Nanobody substitutions against a DUF1508 protein

The target is a DUF1508 domain-containing protein from Oxalobacteraceae. Its binding site combines a strand and the loop that follows it, a cluster of aspartates and one face of a helix.

Target sequence: MNDITASSEQYRGFTISVTPQKDNDDLWDFTYRLQRDGEPEAQAITRSRTLGGYAAPETACTAGLEVARTEVDNLLRP

Starting nanobody (VHH), 126 residues: QVQLVESGGGLVQPGGSLRLSCAASGFTAEELEFSAMGWFRQAPGQGLEAVAAILWIAGLTYYADSVKGRFTISRDNSKNTLYLQMNSLRAEDTAVYYCAAQSSSGRFKPENVDYWGQGTLVTVSS

A model of the two together, with the target as the first chain:
């Protein structure tokens, strides 16, 4: 079991958390969580969508942050 | 019911180009927006190989090393259509190409794909 700490950032009124997870092929997946400021945790969005796996947990986190930021941008589109 | 309909396959000379299309229907807007979509291919006597994939809403892409720099995946949200532009085609690109969509969680791979197209044949030959 990996104990790598999740990456976190504040972005446009959301808290984004990204957790890398190592799978059986020694590649890393990511899971990200979006919680809008002022909303209950129960309304947070959690997604796991890794296209090809990453060689390092830091790279998985970077990819996950990029995806999460884009989803926030799309949620905030007028 | 979700349907994926491929088009654009055919016979082409080495060095040539083709554009594959995959028209998606029957998805809810939310379902499509949060899907991974992409292309797998299967050459004779081989298993399925992931070619390219895109996260629909985020636009993040993946390419197999064998096609990187030659193939471009894209989508047109107004038409719910996925595209694969294939340039500088080689004989080893000959395969049946399958459009795939995954709304389920997990890595984009055949075991997790929720919807498959029927495949379109691409033949690269002199």
């Amino acid at each position: 079991m990996n104990d790598i700490t999740a990456s976190s950032e504040q972005y446009r009124g959301f808290t984004i958390s990204v957790t890398p997870q190592k799978d059986n092929d020694d590649l890393w997946d990511f899971t990200y969580r979006l919680q809008r400021d002022g909303e209950p945790e129960a309304q947070a969005i959690t997604r796991s969508r890794t296209l090809g796996g990453y060689a390092a947990p830091e790279t998985a986190c970077t990819a996950g942050l990029e995806v999460a930021r884009t989803e926030v941008d799309n949620l905030l589109r007028p | 019911q979700v349907q994926l309909v491929e088009s654009g396959g055919g016979l082409v000379q080495p060095g040539g180009s083709l554009r594959l299309s995959c028209a998606a229907s029957g998805f809810t807007a939310e379902e499509l927006e949060f899907s991974a979509m992409g292309w797998f291919r299967q050459a004779p006597g081989q298993g399925l190989e992931a070619v390219a994939a895109i996260l629909w809403i985020a636009g993040l892409t993946y390419y197999a090393d064998s096609v990187k720099g030659r193939f471009t995946i894209s989508r047109d949200n107004s038409k719910n259509t996925l595209y694969l532009q294939m340039n500088s085609l080689r004989a080893e690109d000959t395969a049946v190409y399958y459009c795939a969509a995954q709304s389920s969680s997990g890595r984009f791979k055949p075991e997790n794909v929720d919807y498959w197209g029927q495949g379109t044949l691409v033949t690269v030959s002199s």

All structures and binding effects described here are predictions, not measurements. Numbering runs sequentially along each chain rather than by an antibody scheme, and residues belong to the binder unless marked as the target's. Each step modifies the template, the best design so far, and is compared with it.

Step 1. What does L55Y/A58H/G106D do to the starting design? Result: Predicted affinity is far lower, and the template stays. In CDR2, L55 lies against target R49, L51 and V67, and A58 against target V67 and T70. In CDR3, G106 forms a backbone hydrogen bond with target S48. The larger replacements may crowd these spots, but the variant has no reliable pose to show it.

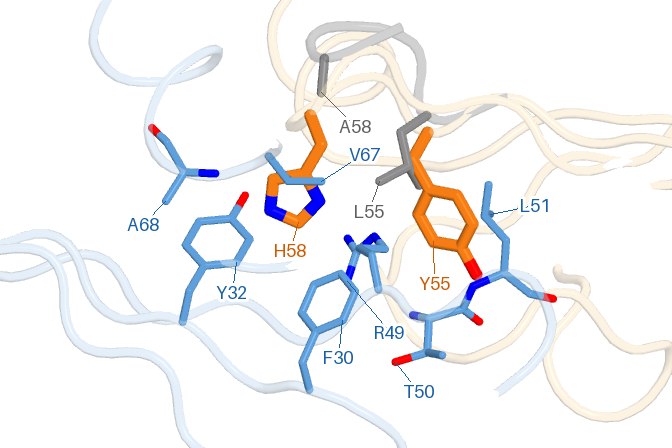
L55Y/A58H overlaid on the template's pose near target R49, L51 and V67, with old side chains gray, new ones orange and target residues blue. Throughout, dashed lines are the polar contacts of just the one model drawn; the text goes by what most predictions agree on, which may be fewer bonds.

Step 2. How does F34P/Y62W fare? Result: It ranks worse and is dropped. F34 in CDR1 rests on target R47 and E71, with its backbone bonded to target R49, while Y62 in CDR2 covers target L51 and G52. The new contacts are uncertain, though proline removes an aromatic ring and may distort the loop.

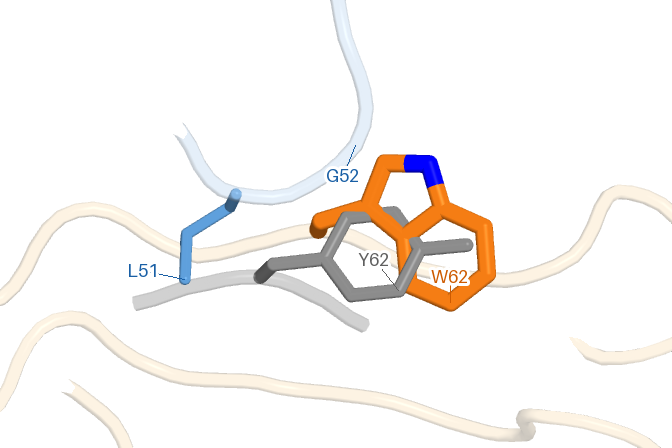
Y62W beside target L51 and G52.

Step 3. What follows from A36I/A58S/R107H? Result: The variant is expected to be a much weaker binder and is set aside. A36 in CDR1 only grazes target L51, and A58 meets the helix, but R107 in CDR3 forms salt bridges with target D23, D25 and D29. No dependable pose emerges; a short, mostly neutral histidine probably serves that acidic cluster poorly.

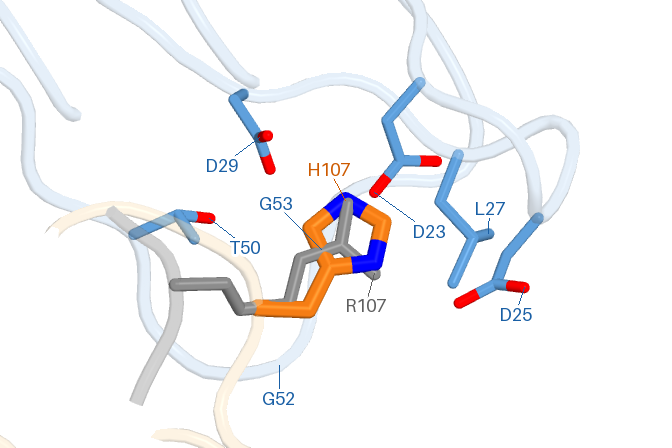
R107H near target D23, D25 and D29.

Step 4. Does L55P/Y62H help? Result: It is computed to be unfavorable, so the template stands. Both original side chains touch target L51. Their replacements may cover this hydrophobic residue less well, although their placement is unresolved.

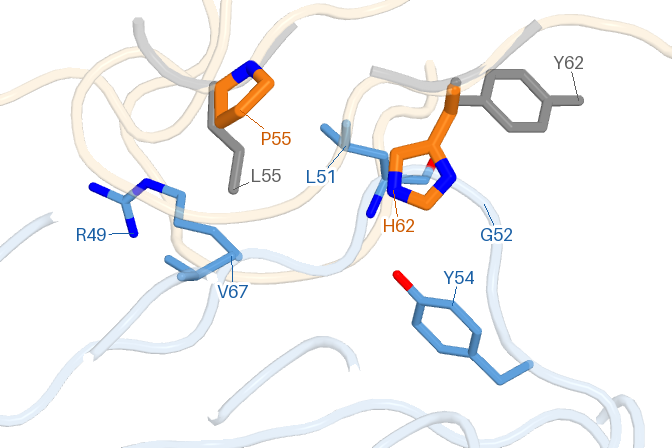
L55P/Y62H overlaid on the template's pose near target R49, L51 and G52.

Step 5. What about A36W/G106Y/R107Y? Result: It ranks far worse and is discarded. Aromatic rings replace two tiny residues near target L51 and S48, along with the arginine facing the aspartates. Crowding and lost charge pairing are both plausible, but the variant cannot be placed with confidence.

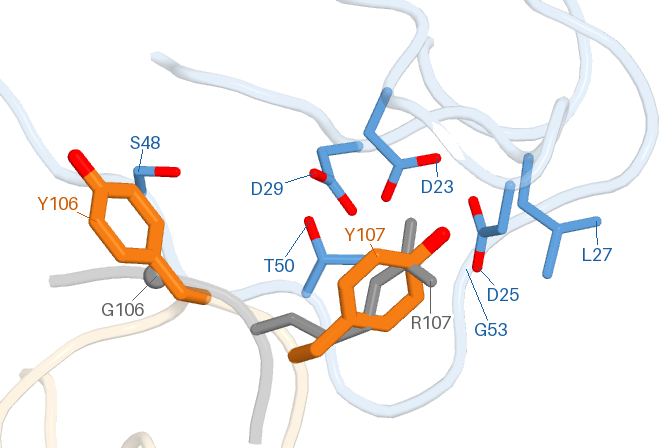
G106Y/R107Y overlaid on the template's pose near target D23, D25, D29 and S48.

Step 6. How does I54L/I57Q/F108K compare? Result: It is predicted to diminish binding greatly and is not kept. In CDR2, I54 brushes target L51 and I57 touches target N74. F108 in CDR3 pairs its backbone with target T50 and leans on target L51. The new arrangement is unclear, but lysine seems a poor partner for that leucine.

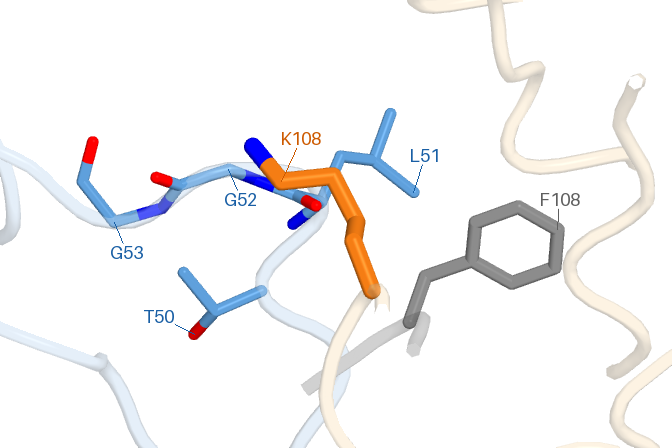
F108K overlaid on the template's pose near target T50 and L51.

Step 7. What is the effect of I54V/S104N/F108D? Result: Predicted affinity is much lower, leaving the template unchanged. I54 is marginal to the interface, and S104 in CDR3 bonds to target R49 through its backbone. Trading the F108 ring for a charge beside target L51 may be costly, though no trustworthy pose confirms this.

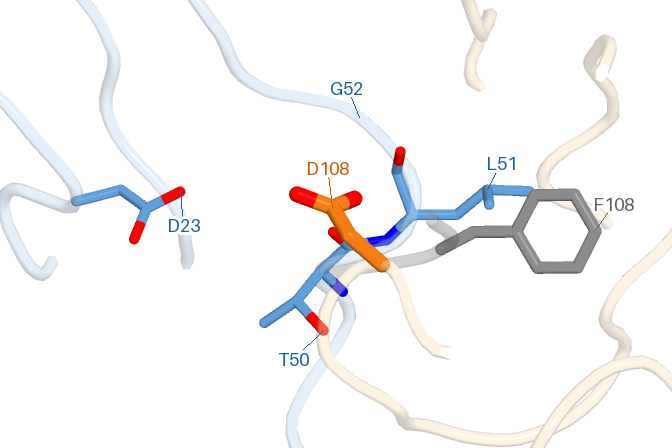
F108D near target T50, L51 and G52.

Step 8. Where does F34V/L55D/L60I rank? Result: It ranks worse and is dropped. In the template, L55 and its CDR2 neighbor L60 both contact target V67. The variant's contacts are unknown, but aspartate brings charge to a partly hydrophobic patch, and valine offers target R47 and E71 less surface than phenylalanine.

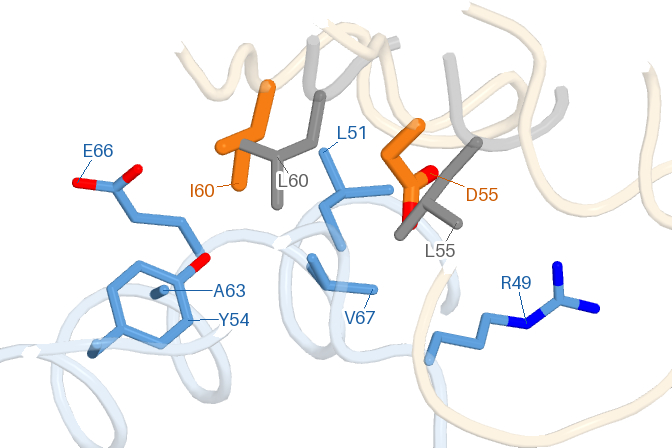
L55D/L60I near target R49, L51 and V67.

Step 9. What does I57R/L60I/F108W do? Result: It is expected to be a weaker binder, and the template stays. The original residues meet target N74, V67 and L51, respectively. With no settled pose for the variant, the contacts do not explain the loss.

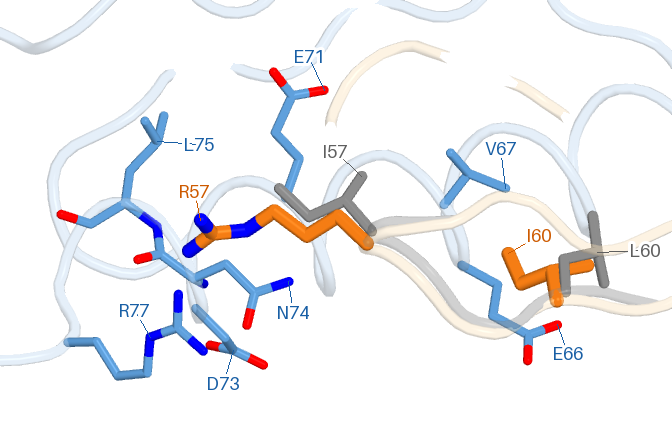
I57R/L60I overlaid on the template's pose near target V67, E71 and N74.

Step 10. How does F34Y/I57F/G59R fare? Result: It is predicted to boost binding and becomes the template. Y34 keeps phenylalanine's contacts with target R47, R49 and E71. Where I57 touched target N74, F57 lies against target V67 and E71, and L60 gains contact with target L51. Position 59 in CDR2 has no steady contact before or after. A broad ring on the helix may explain the gain, but that substitution is not tested alone.

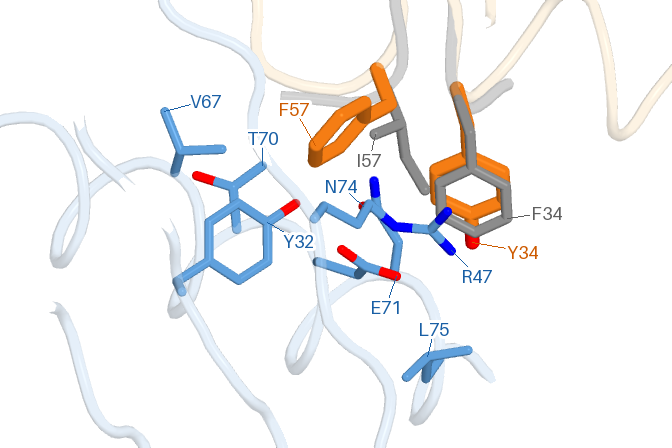
F34Y/I57F near target R47, V67, E71 and N74.

Step 11. What follows from A36Q/S103T? Result: Predicted affinity is higher, and both substitutions carry forward. Alanine hardly reached target L51, whereas Q36 fits against target R49 and L51 and hydrogen-bonds to the backbone of target T50. Its length and polar tip probably suit this loop. T103 in CDR3 retains serine's backbone bond to target R49. Elsewhere, S105 settles against target S48, and A58 loses contact with target T70.

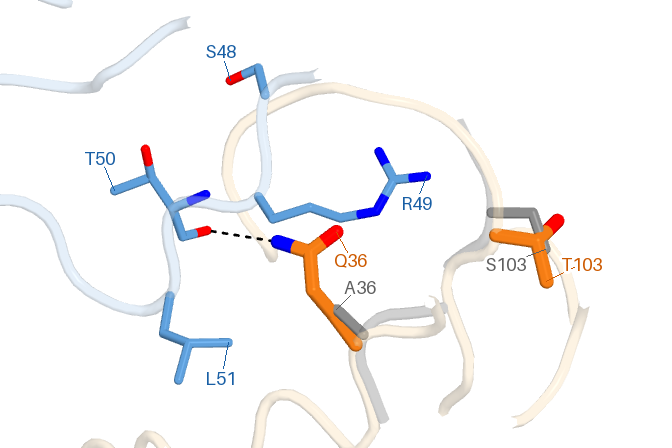
A36Q/S103T beside target R49, T50 and L51.

Step 12. What about L60V/S104L/S105D? Result: It ranks better and is the new template. In CDR3, D105 keeps serine's contacts with target S48, adds packing against target R47 and turns a hydrogen bond with target R49 into a salt bridge. An acid beside two arginines is a plausible source of the gain. V60 still touches target L51, and position 104 only skims target R49 before and after. T103 loses its backbone bond to that arginine.

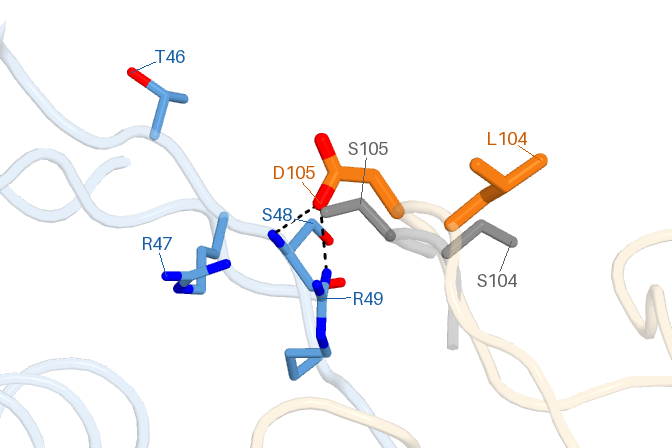
S104L/S105D beside target R47, S48 and R49.

Step 13. Does I54V/R107V help? Result: It is computed to be strongly unfavorable and is not kept. I54 has little contact to lose, whereas R107 bridges the aspartates and lies along target T50, G52 and G53. The variant's pose is uncertain, but valine lacks both the reach and the charge for that role.

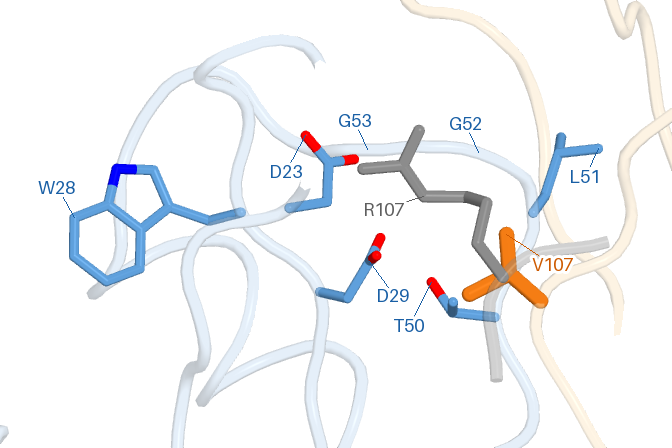
R107V near target D23, D29 and T50.

Step 14. How does E33D/Y34S/F57E compare? Result: It ranks far worse, so the template stands. E33 in CDR1 scarcely meets target N74, but Y34 covers target R47 and E71, and F57 now spans target V67, T70 and E71. No clear pose results. Losing both rings and placing an acid near target E71 may each contribute.

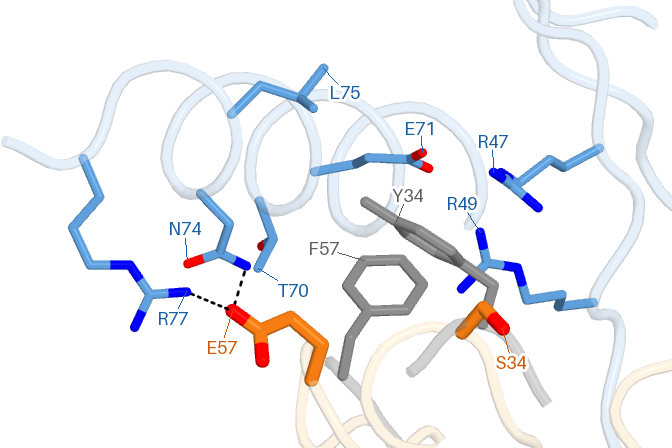
Y34S/F57E near target R47, T70 and E71.

Step 15. What is the effect of F57M/Y62I/D105Y? Result: The variant is expected to be a far weaker binder and is discarded. It gives up the ring on the helix, the ring over target L51 and G52, and the charge paired with target R49. Any of these could matter, and the replacements cannot be reliably located.

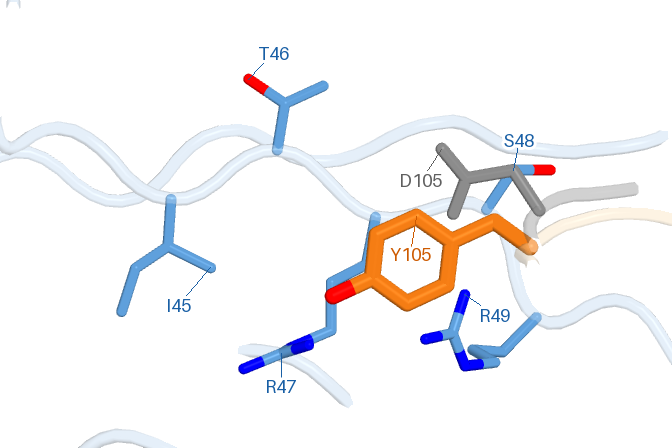
D105Y overlaid on the template's pose near target R47, S48 and R49.

Step 16. What does I54Y/L55M/R107K do? Result: It is predicted to diminish binding sharply and is set aside. Lysine keeps the charge facing the aspartates but lacks arginine's flat, multiply hydrogen-bonding tip. With the pose in doubt, added bulk at position 54 or disturbed packing of position 55 on target R49 and V67 could also be responsible.

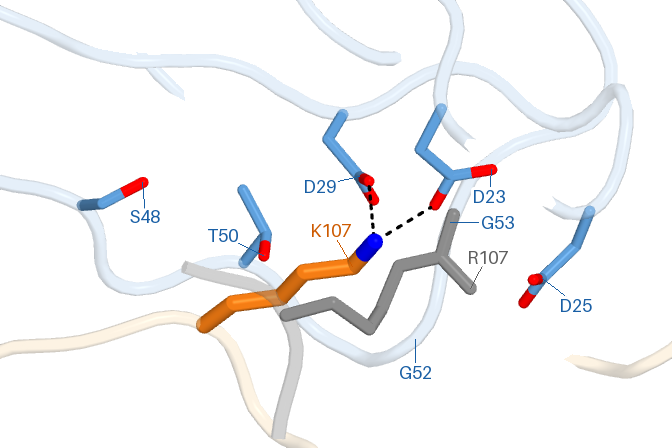
R107K near target D23, D25 and D29.

Step 17. How does Y34L/V60I/D105S fare? Result: Predicted affinity is lower, and the template stays. L34 keeps the contacts with target R47 and R49 but loses target E71. Position 60 shifts from target L51 to target E66 and V67. S105 holds on to target S48, but gives up target R47 and offers target R49 a hydrogen bond in place of the salt bridge. These changes plausibly add up.

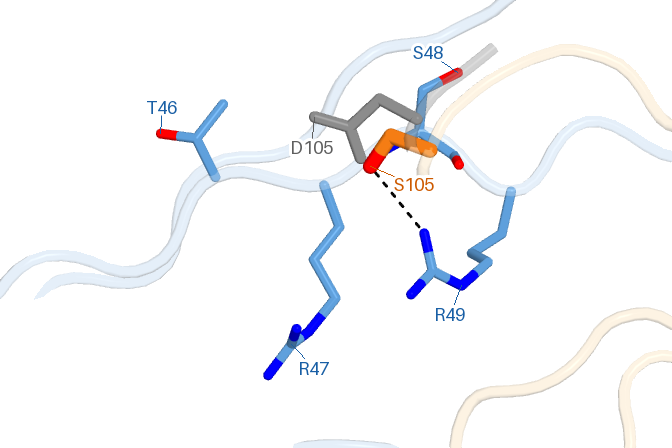
D105S beside target R47, S48 and R49.

Step 18. What follows from Y34E/Q36M/G106H? Result: It ranks far worse and is dropped. E34 gains salt bridges with target R47 and R49 but loses the ring's packing. M36 still touches target R49 and L51 without bonding to target T50, and H106 loses the backbone pairing with target S48. F57 also leaves target V67. The lost bonds and packing appear to outweigh the new bridges and the extra contacts made by L55, V60 and D105.

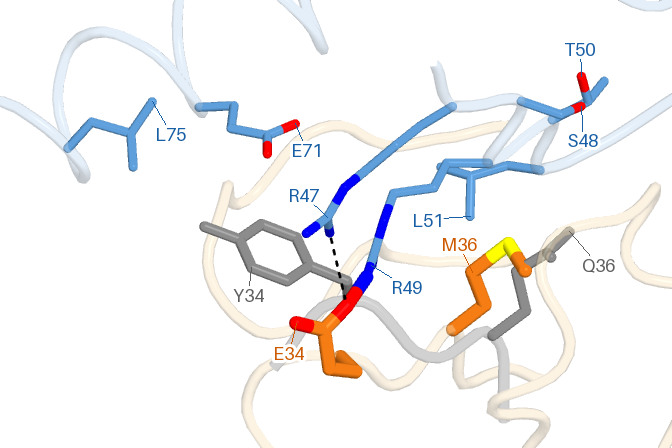
Y34E/Q36M near target R47, R49, T50 and E71.

The best design overall comes from step 12 and carries F34Y/A36Q/I57F/G59R/L60V/S103T/S104L/S105D. Its predicted affinity is far higher than that of the starting design, and its interface is modelled with confidence.

Final sequence: QVQLVESGGGLVQPGGSLRLSCAASGFTAEELEYSQMGWFRQAPGQGLEAVAAILWFARVTYYADSVKGRFTISRDNSKNTLYLQMNSLRAEDTAVYYCAAQTLDGRFKPENVDYWGQGTLVTVSS

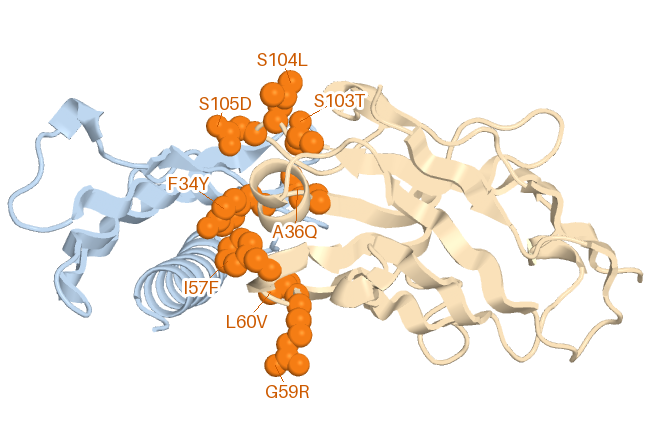
The final complex, with the target pale blue, the binder pale orange and side chains that differ from the start as orange spheres.

What does this target want from a binder? Because substitutions always come in groups, the lessons for single positions are inferences. Along the target's R47 to G53 stretch, the predictions favor backbone pairing through G106 and F108, a hydrogen-bonding glutamine at 36 and an aspartate at 105 facing target R49. They favor arginine at 107 for target D23, D25 and D29, with K109 also bridging to target D23. Aromatic rings at 34 and 57 suit the helix, while L55 meets target V67, and V60, Y62 and F108 cover target L51.

The predictions argue against enlarging G106, removing the rings at 34, 57 or 62, and putting charge at 55, 57 or 108. Every variant that replaces R107, even with lysine, ranks far worse. They also suggest keeping close packing and backbone hydrogen bonds rather than trading them for extra salt bridges.